Designing a minibinder against a LuxR family transcriptional regulator

A phenylalanine on a loop marks the binding site on this LuxR family transcriptional regulator from Bacilli, beside a helix that mixes hydrophobic and polar side chains.

Target sequence: MKQDRKAIIQAYKVQPTYYGVIQITNTVNHKIYIDAVPNTKNRWVFYKLNLNNHFYGQSALQADWDKYGEAAFEFDVLWQKKTDDVLNMRAELKSLKQKWFAKLQPFGPRGYNTPPKELLNDPEEK

Starting 87-residue minibinder: SEENERIYREALALLARIVRREVRGEPAEPEDEERFIRLFAHLLRNSLEAYVRVAEAMAAAARRYPGEPRLHRALRRLFLEAGDYPQ

Computed backbone of the complex, before any changes:
């Protein structure tokens, strides 16, 4: 029983988890995509697999990914923090997204995100 | 690791069950989907190679059944939920 408990603890506590804000940049037209995510680890692989398999549907990001190809895009973690003290991750991510959207304005000719007014009009649902 | 290999095999088995039901027009069992999402999220954190292989199997299923919108919506949801899985 002690060996089983040690293995279980080790499996669950292997390393800290970080949440944060990511940016995908189209290096050809300089448009950006901003997202607040509950786990930044391997997040670039997550986006590449989704976009290469067209799981983002009819989004502007998907269209440019298909047009310019994967090699045209870059990924950055703009900010991240350990998840230890977050009681409501959904609310925290919504707040982060609002803050970084205001800062970076990733809309229209500048980027791939939906304008912030739409997100501000739904503050309690995220 | 041996644990990640076992998780990988179980994730593939759950995926196969989910795909078969969705293709037949039957909703997959909620417990199968919940467990798949948890295991797929684990692989994203702990075995990127296995994560990619499961993702490739999901993409192959989508290509195998291009006229099955129920399956495609389910696969998209499984991908997104695993990527956003709470820690």
């Amino acid at each position: 029983m002690k060996q089983d408990r040690k293995a279980i603890i080790q499996a669950y506590k292997v390393q800290p988890t970080y949440y944060g804000v990511i940016q995908i940049t189209n290096t050809v037209n300089h448009k950006i995509y901003i997202d607040a995510v509950p786990n930044t680890k391997n997040r670039w692989v997550f986006y590449k697999l989704n976009l290469n398999n067209h799981f983002y549907g009819q989004s502007a990001l998907q269209a440019d990914w298909d047009k310019y190809g994967e090699a045209a895009f870059e990924f950055d973690v703009l900010w991240q923090k350990k998840t230890d003290d977050v009681l409501n991750m959904r609310a925290e991510l919504k707040s982060l997204k609002q803050k970084w959207f205001a800062k970076l304005q990733p809309f229209g000719p500048r980027g791939y995100n939906t304008p912030p007014k739409e997100l501000l009009n739904d503050p309690e649902e995220k | 690791s041996e644990e990640n290999e076992r998780i990988y095999r179980e994730a593939l088995a759950l995926l196969a069950r989910i795909v078969r039901r969705e293709v037949r027009g039957e909703p997959a069992e909620p417990e199968d989907e919940e467990r798949f999402i948890r295991l797929f999220a684990h692989l994203l954190r702990n075995s990127l190679e296995a994560y990619v292989r499961v993702a490739e199997a999901m993409a192959a299923a989508a290509r195998r059944y291009p006229g099955e919108p129920r399956l495609h919506r389910a696969l998209r949801r499984l991908f997104l939920e695993a990527g956003d899985y709470p820690q």

Initially, binder helix 4 covers that residue, target F55, while helix 3 lies against target V45 and L49 and helix 2 makes backbone hydrogen bonds to target K41 and N42. Every structure and binding outcome here comes from computation rather than experiment. All edits are in the binder, and each mutant is built on and compared with the running best.

The first mutant, R76F, F79E, L80Y and Q87N, is predicted to bind far more weakly. No reliable complex emerges. Binder F79 originally rests against target N50 and F55, where a carboxylate is plausibly costly to bury.

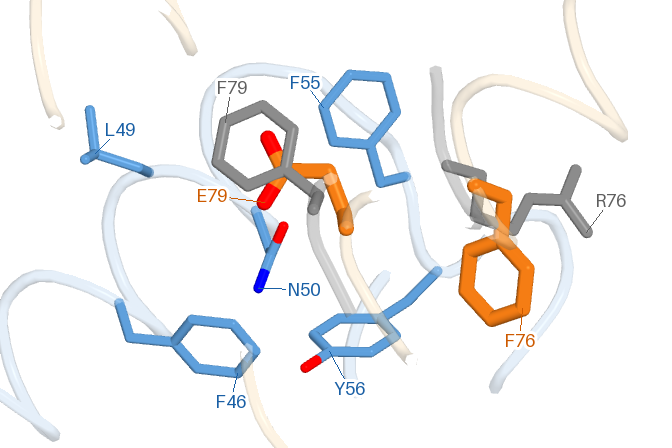
F79E and R76F near target N50 and F55, with old side chains gray, new ones orange and target residues blue. In every panel, a dashed line is a polar contact in that particular model; the text follows the consensus of the predictions, so the two can differ.

With Y51R, A55L, L75I and L80Y, predicted affinity falls sharply. The binder's placement becomes uncertain. Its Y51 and A55 normally meet target L49, and its L75 meets target F55, so added charge and altered shape may spoil the hydrophobic fit.

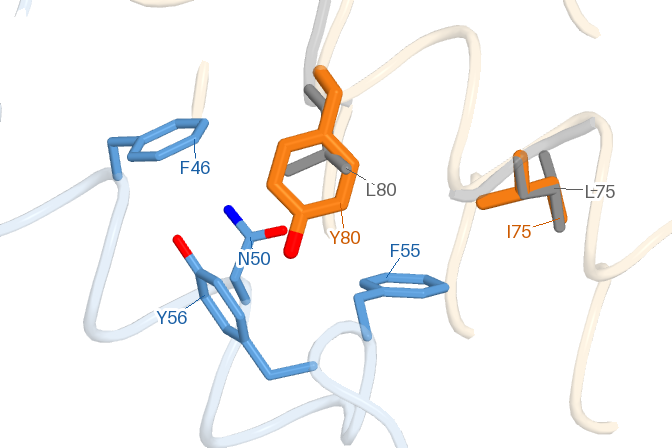
L80Y and L75I, overlaid on the earlier pose, near target F46 and F55.

R45Q with R63T leaves predicted affinity about level, and neither is kept. Binder Q45 retains the backbone bond to target K41 and adds a hydrogen bond to target N39, without evident benefit. Binder position 63 stays off the interface.

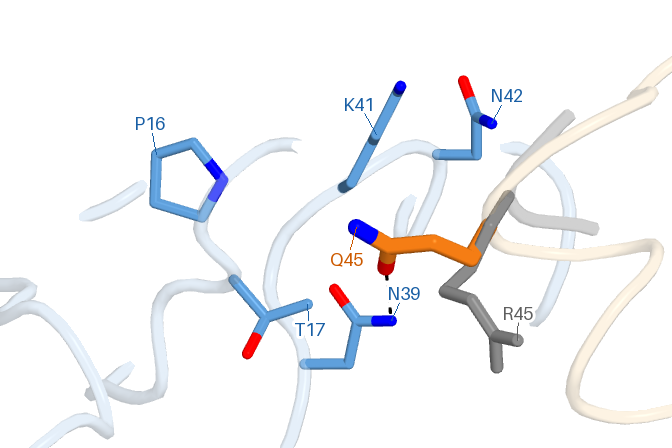
R45Q beside target N39 and K41.

Combining L44H, A55W, F79R and D84L gives much weaker predicted binding. The model cannot settle on a pose. The edits remove binder D84's salt bridge to target R43 and put a charge where the binder covered target F55; either could hurt.

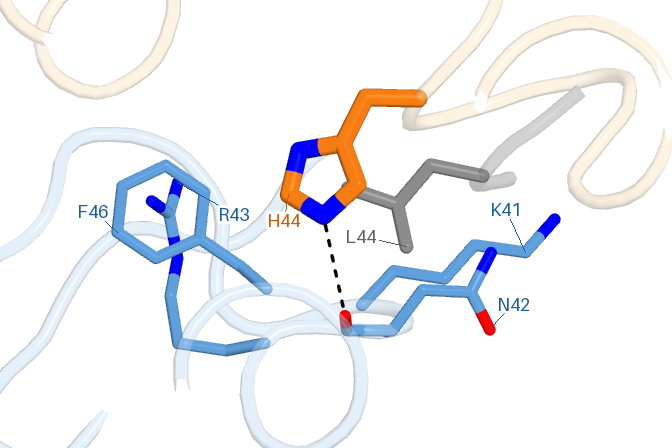
L44H beside target N42 and F46.

Predicted affinity drops steeply for E3Y, R45S, G83E and D84E. No dependable structure results. Binder G83 makes a backbone hydrogen bond to target R43, a close approach that may leave little room for glutamate.

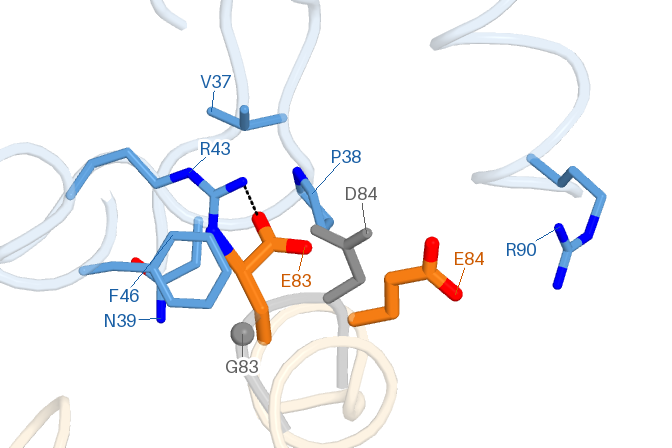
G83E and D84E near target P38 and R43.

The L44V, R76E, L80F and Q87V mutant is predicted to bind much more weakly. Binder V44 keeps its backbone bond to target N42 but loses leucine's packing there. Binder F80 gains target F46 and Y56, apparently without compensating, while the other edited positions keep their partners.

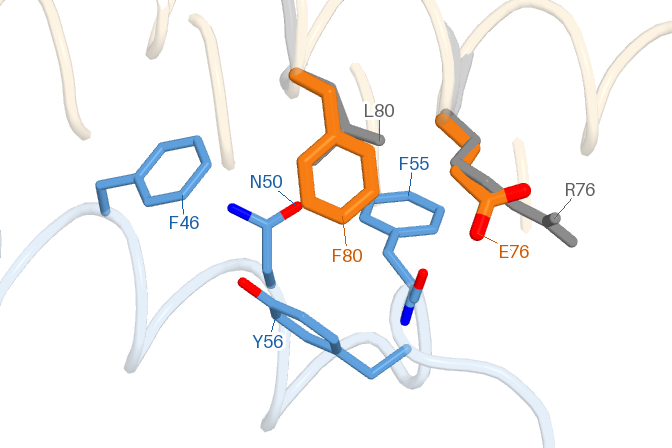
L80F and R76E near target F46, F55 and Y56.

With R45V, R76Q and L80Q, predicted affinity rises, and this mutant becomes the running best. Binder V45 and Q76 retain target K41 and F55, respectively, and binder Q80 grazes target Y56 and G57. Binder H72 now lies against target H54 and F55 and hydrogen-bonds to the H54 backbone, perhaps outweighing the lost salt bridge to target R43. No single edit can be credited.

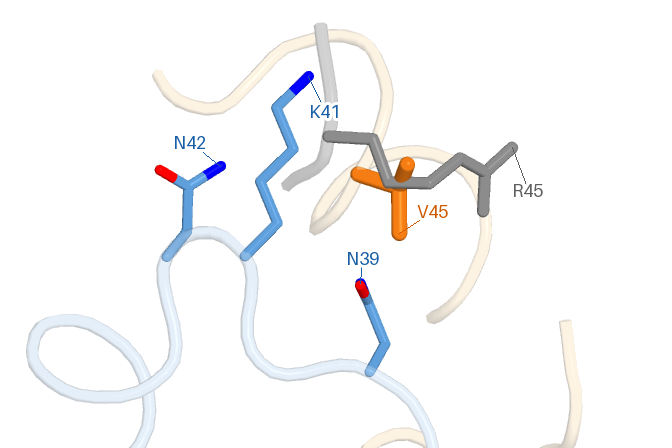
R45V beside target K41 and N42.

A55L with Q80F lowers predicted affinity greatly. Binder L55 reaches target F55 as well as L49, and binder F80 meets target Y56, but binder H72 releases target H54. The added bulk may prop the binder away from this loop.

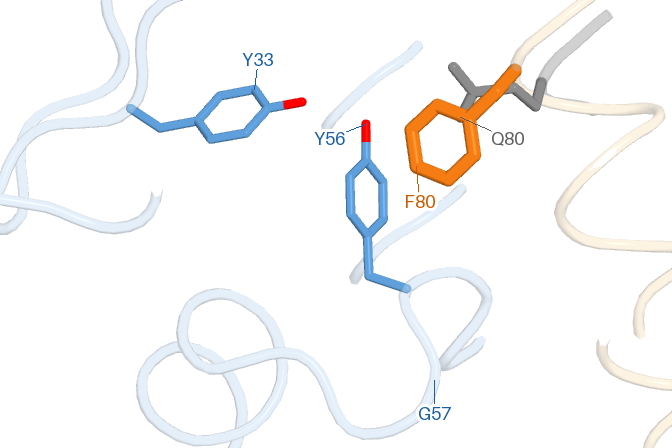
Q80F near target Y56 and G57.

The mutant carrying V52F, Q80R and G83N is predicted to bind far more weakly. Its pose is unresolved. All three residues grow, including binder V52, which only brushed target V45 and L49, so crowding is one possibility.

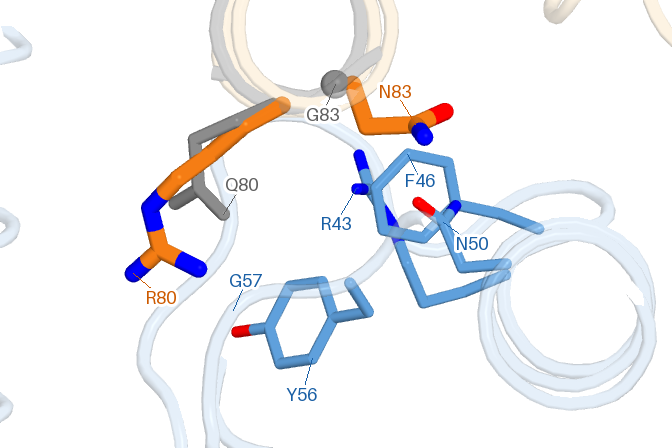
G83N and Q80R, overlaid on the earlier pose, near target R43 and Y56.

For L44R, V45R, H72Q and Q80R, predicted affinity falls a long way. No trustworthy pose remains. The binder loses the histidine that engaged target H54, and its arginines at 44 and 45 may repel target K41 and R43.

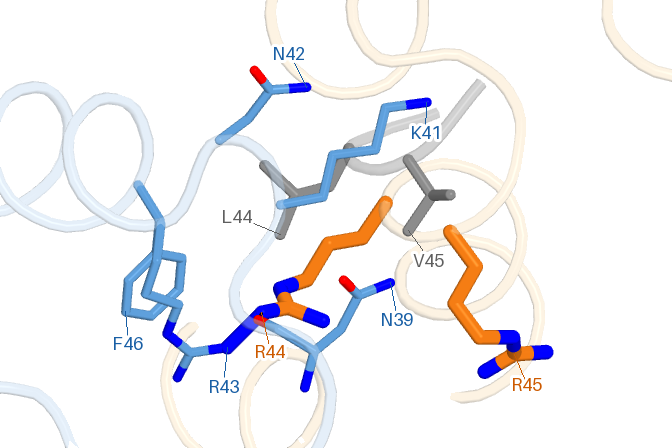
L44R and V45R near target K41, N42 and R43.

A55M, Q76E and G83W together weaken predicted binding severely. The complex cannot be modelled with confidence. Tryptophan may obstruct the backbone approach to target R43, and methionine may overfill alanine's place beside target L49.

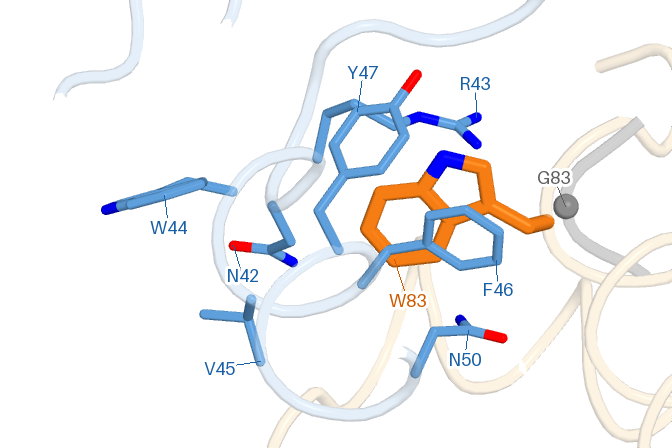
G83W, overlaid on the earlier pose, near target R43 and F46.

The A55S and F79P mutant is predicted to bind more tightly, and both edits carry forward. Binder S55 exchanges alanine's contact with target L49 for a hydrogen bond to target N53, whose amide suits a small hydroxyl. Binder P79 gives up target L49 and N50 but keeps F55, which binder M58 now also reaches. These gains seem to offset losing target H54, though the edits are not tested separately.

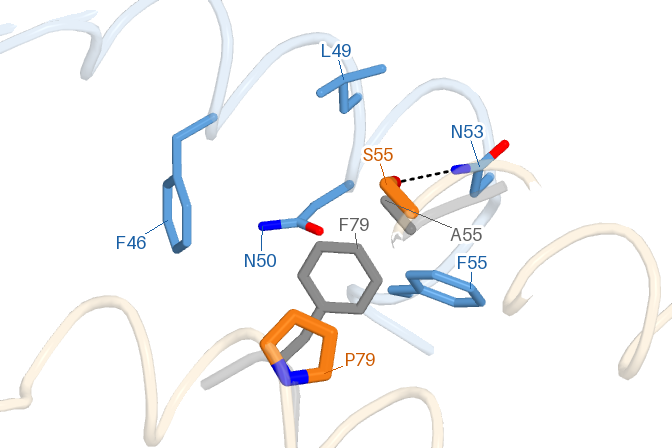
F79P and A55S near target L49, N53 and F55.

Predicted affinity hardly moves with A59G and Y85E, so the running best stands. Glycine loosens packing on target N53, and glutamate loses a faint contact with target P38. Elsewhere, a backbone bond gained at target N53 may balance one lost at target R43.

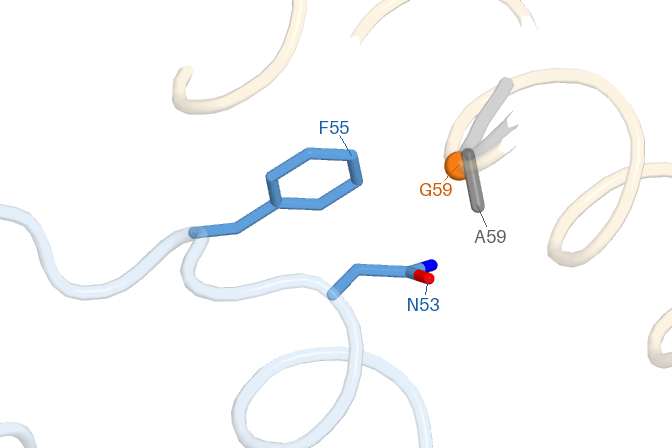
A59G beside target N53 and F55.

A13V, Y51F and P69R give essentially unchanged predicted binding and are not retained. Binder F51 keeps target L49 and adds F46, suggesting that the tyrosine hydroxyl is dispensable, although binder S55 loses its bond to target N53. The other two positions make no lasting contact.

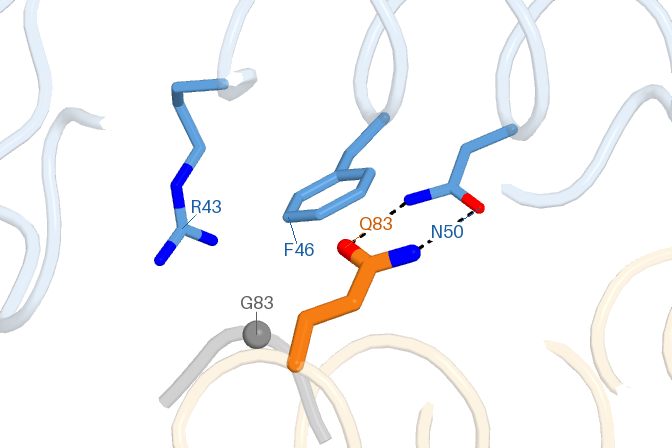
Y51F near target F46 and L49.

With L48F, M58L and G83Q, the binder is predicted to bind far more weakly. Its Q83 gains target F46 and a hydrogen bond to N50, and its F48 trades target N42 for F46. However, the pose shifts and hydrogen bonds to target K41, N42 and N53 disappear, probably costing more than the new contacts supply.

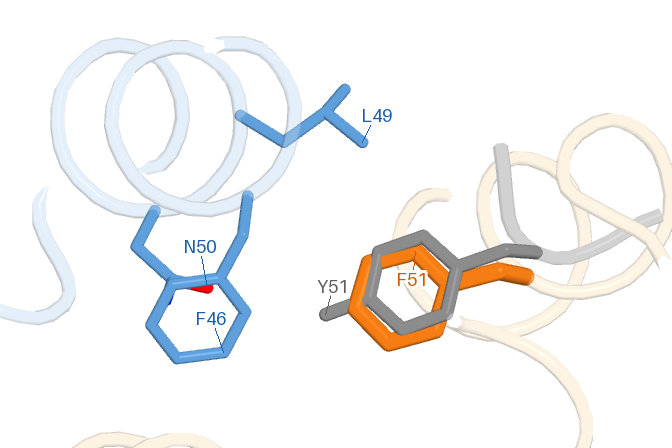
G83Q beside target R43, F46 and N50.

Y51M paired with G83L sends predicted affinity sharply down. Both new side chains reach target F46, while binder S55 releases target N53 and binder P79 leaves target F55. Packing around target F46 may come at the expense of these neighbours.

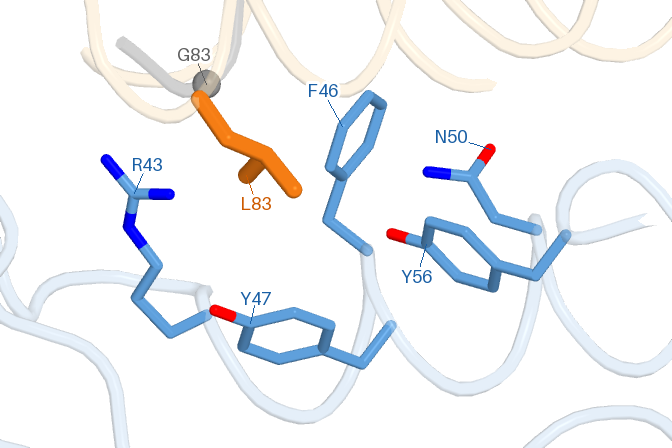
G83L near target R43 and F46.

Predicted affinity rises with A59G, D84R, Y85E and P86I, making a new running best. Binder I86 extends proline's contact with target M89 to R90, while binder R84 only skims target P38 and R90, and binder S55 adds a backbone bond to target N53. Since A59G and Y85E together were neutral, the gain probably involves the other two edits, plausibly through isoleucine's larger hydrophobic surface.

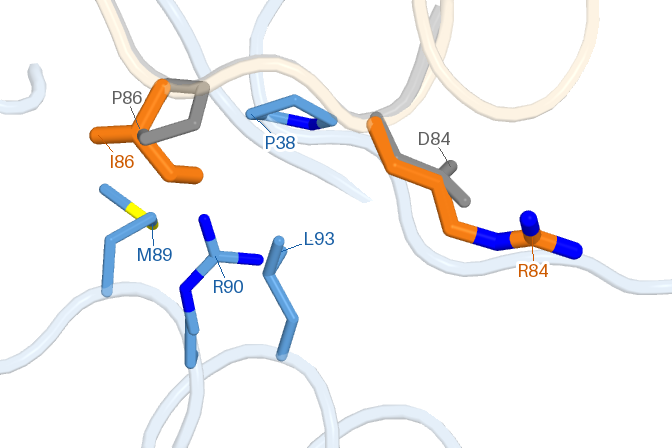
P86I and D84R near target P38, M89 and R90.

The L48V, L75I, P79I and G83D mutant is predicted to bind much more weakly and is set aside. Binder D83 forms a salt bridge with target R43 but approaches target D35, where repulsion may cancel the benefit. The other edited positions keep their partners, although binder Q76 loses target F55.

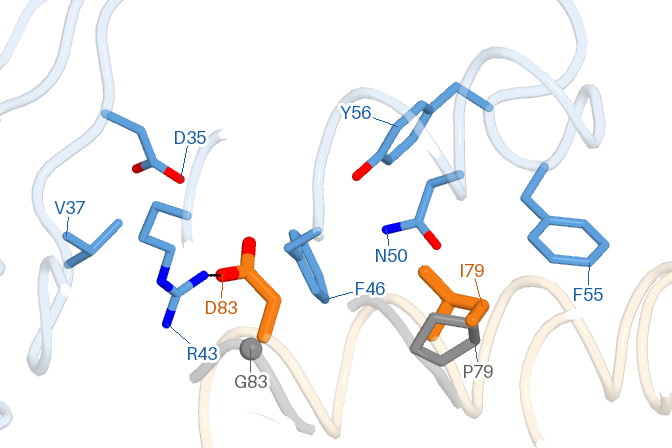
G83D and P79I near target D35, R43 and F55.

The overall best design carries R45V, A55S, A59G, R76Q, F79P, L80Q, D84R, Y85E and P86I, and is predicted to bind far more tightly than the start.

Its sequence: SEENERIYREALALLARIVRREVRGEPAEPEDEERFIRLFAHLLVNSLEAYVRVSEAMGAAARRYPGEPRLHRALQRLPQEAGREIQ

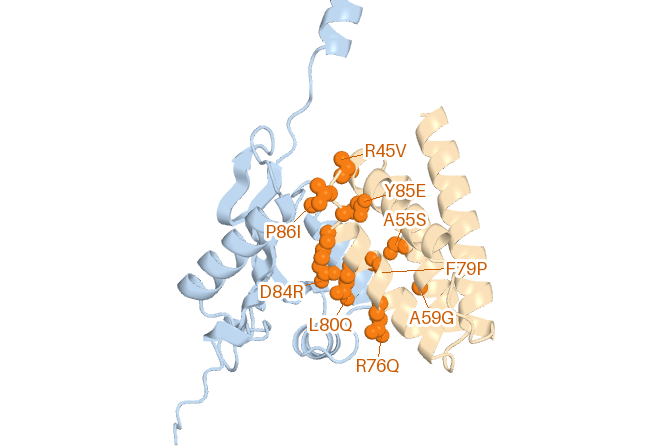
The final complex, with the target pale blue, the binder pale orange and side chains that differ from the start as orange spheres.

The predictions favor a binder that surrounds target F55 with uncharged side chains, here M58, L75, Q76 and P79, and covers target V45 and L49 with hydrophobic ones, here L48, Y51 and V52. They also favor a small hydrogen-bonding residue at binder position 55, facing target N53, and a hydrophobic one at 86, against target M89 and R90. Backbone bonds from binder L44, V45 and G83 to target N42, K41 and R43 complete the interface.

The changes to avoid in the binder are replacing G83 or L44, placing a bulky residue at 55, and putting an aromatic residue or arginine at 80. Every mutant with such an edit has far lower predicted affinity, although each carries other edits too. On this target, extra contacts appear to be worth little when they displace the existing fit.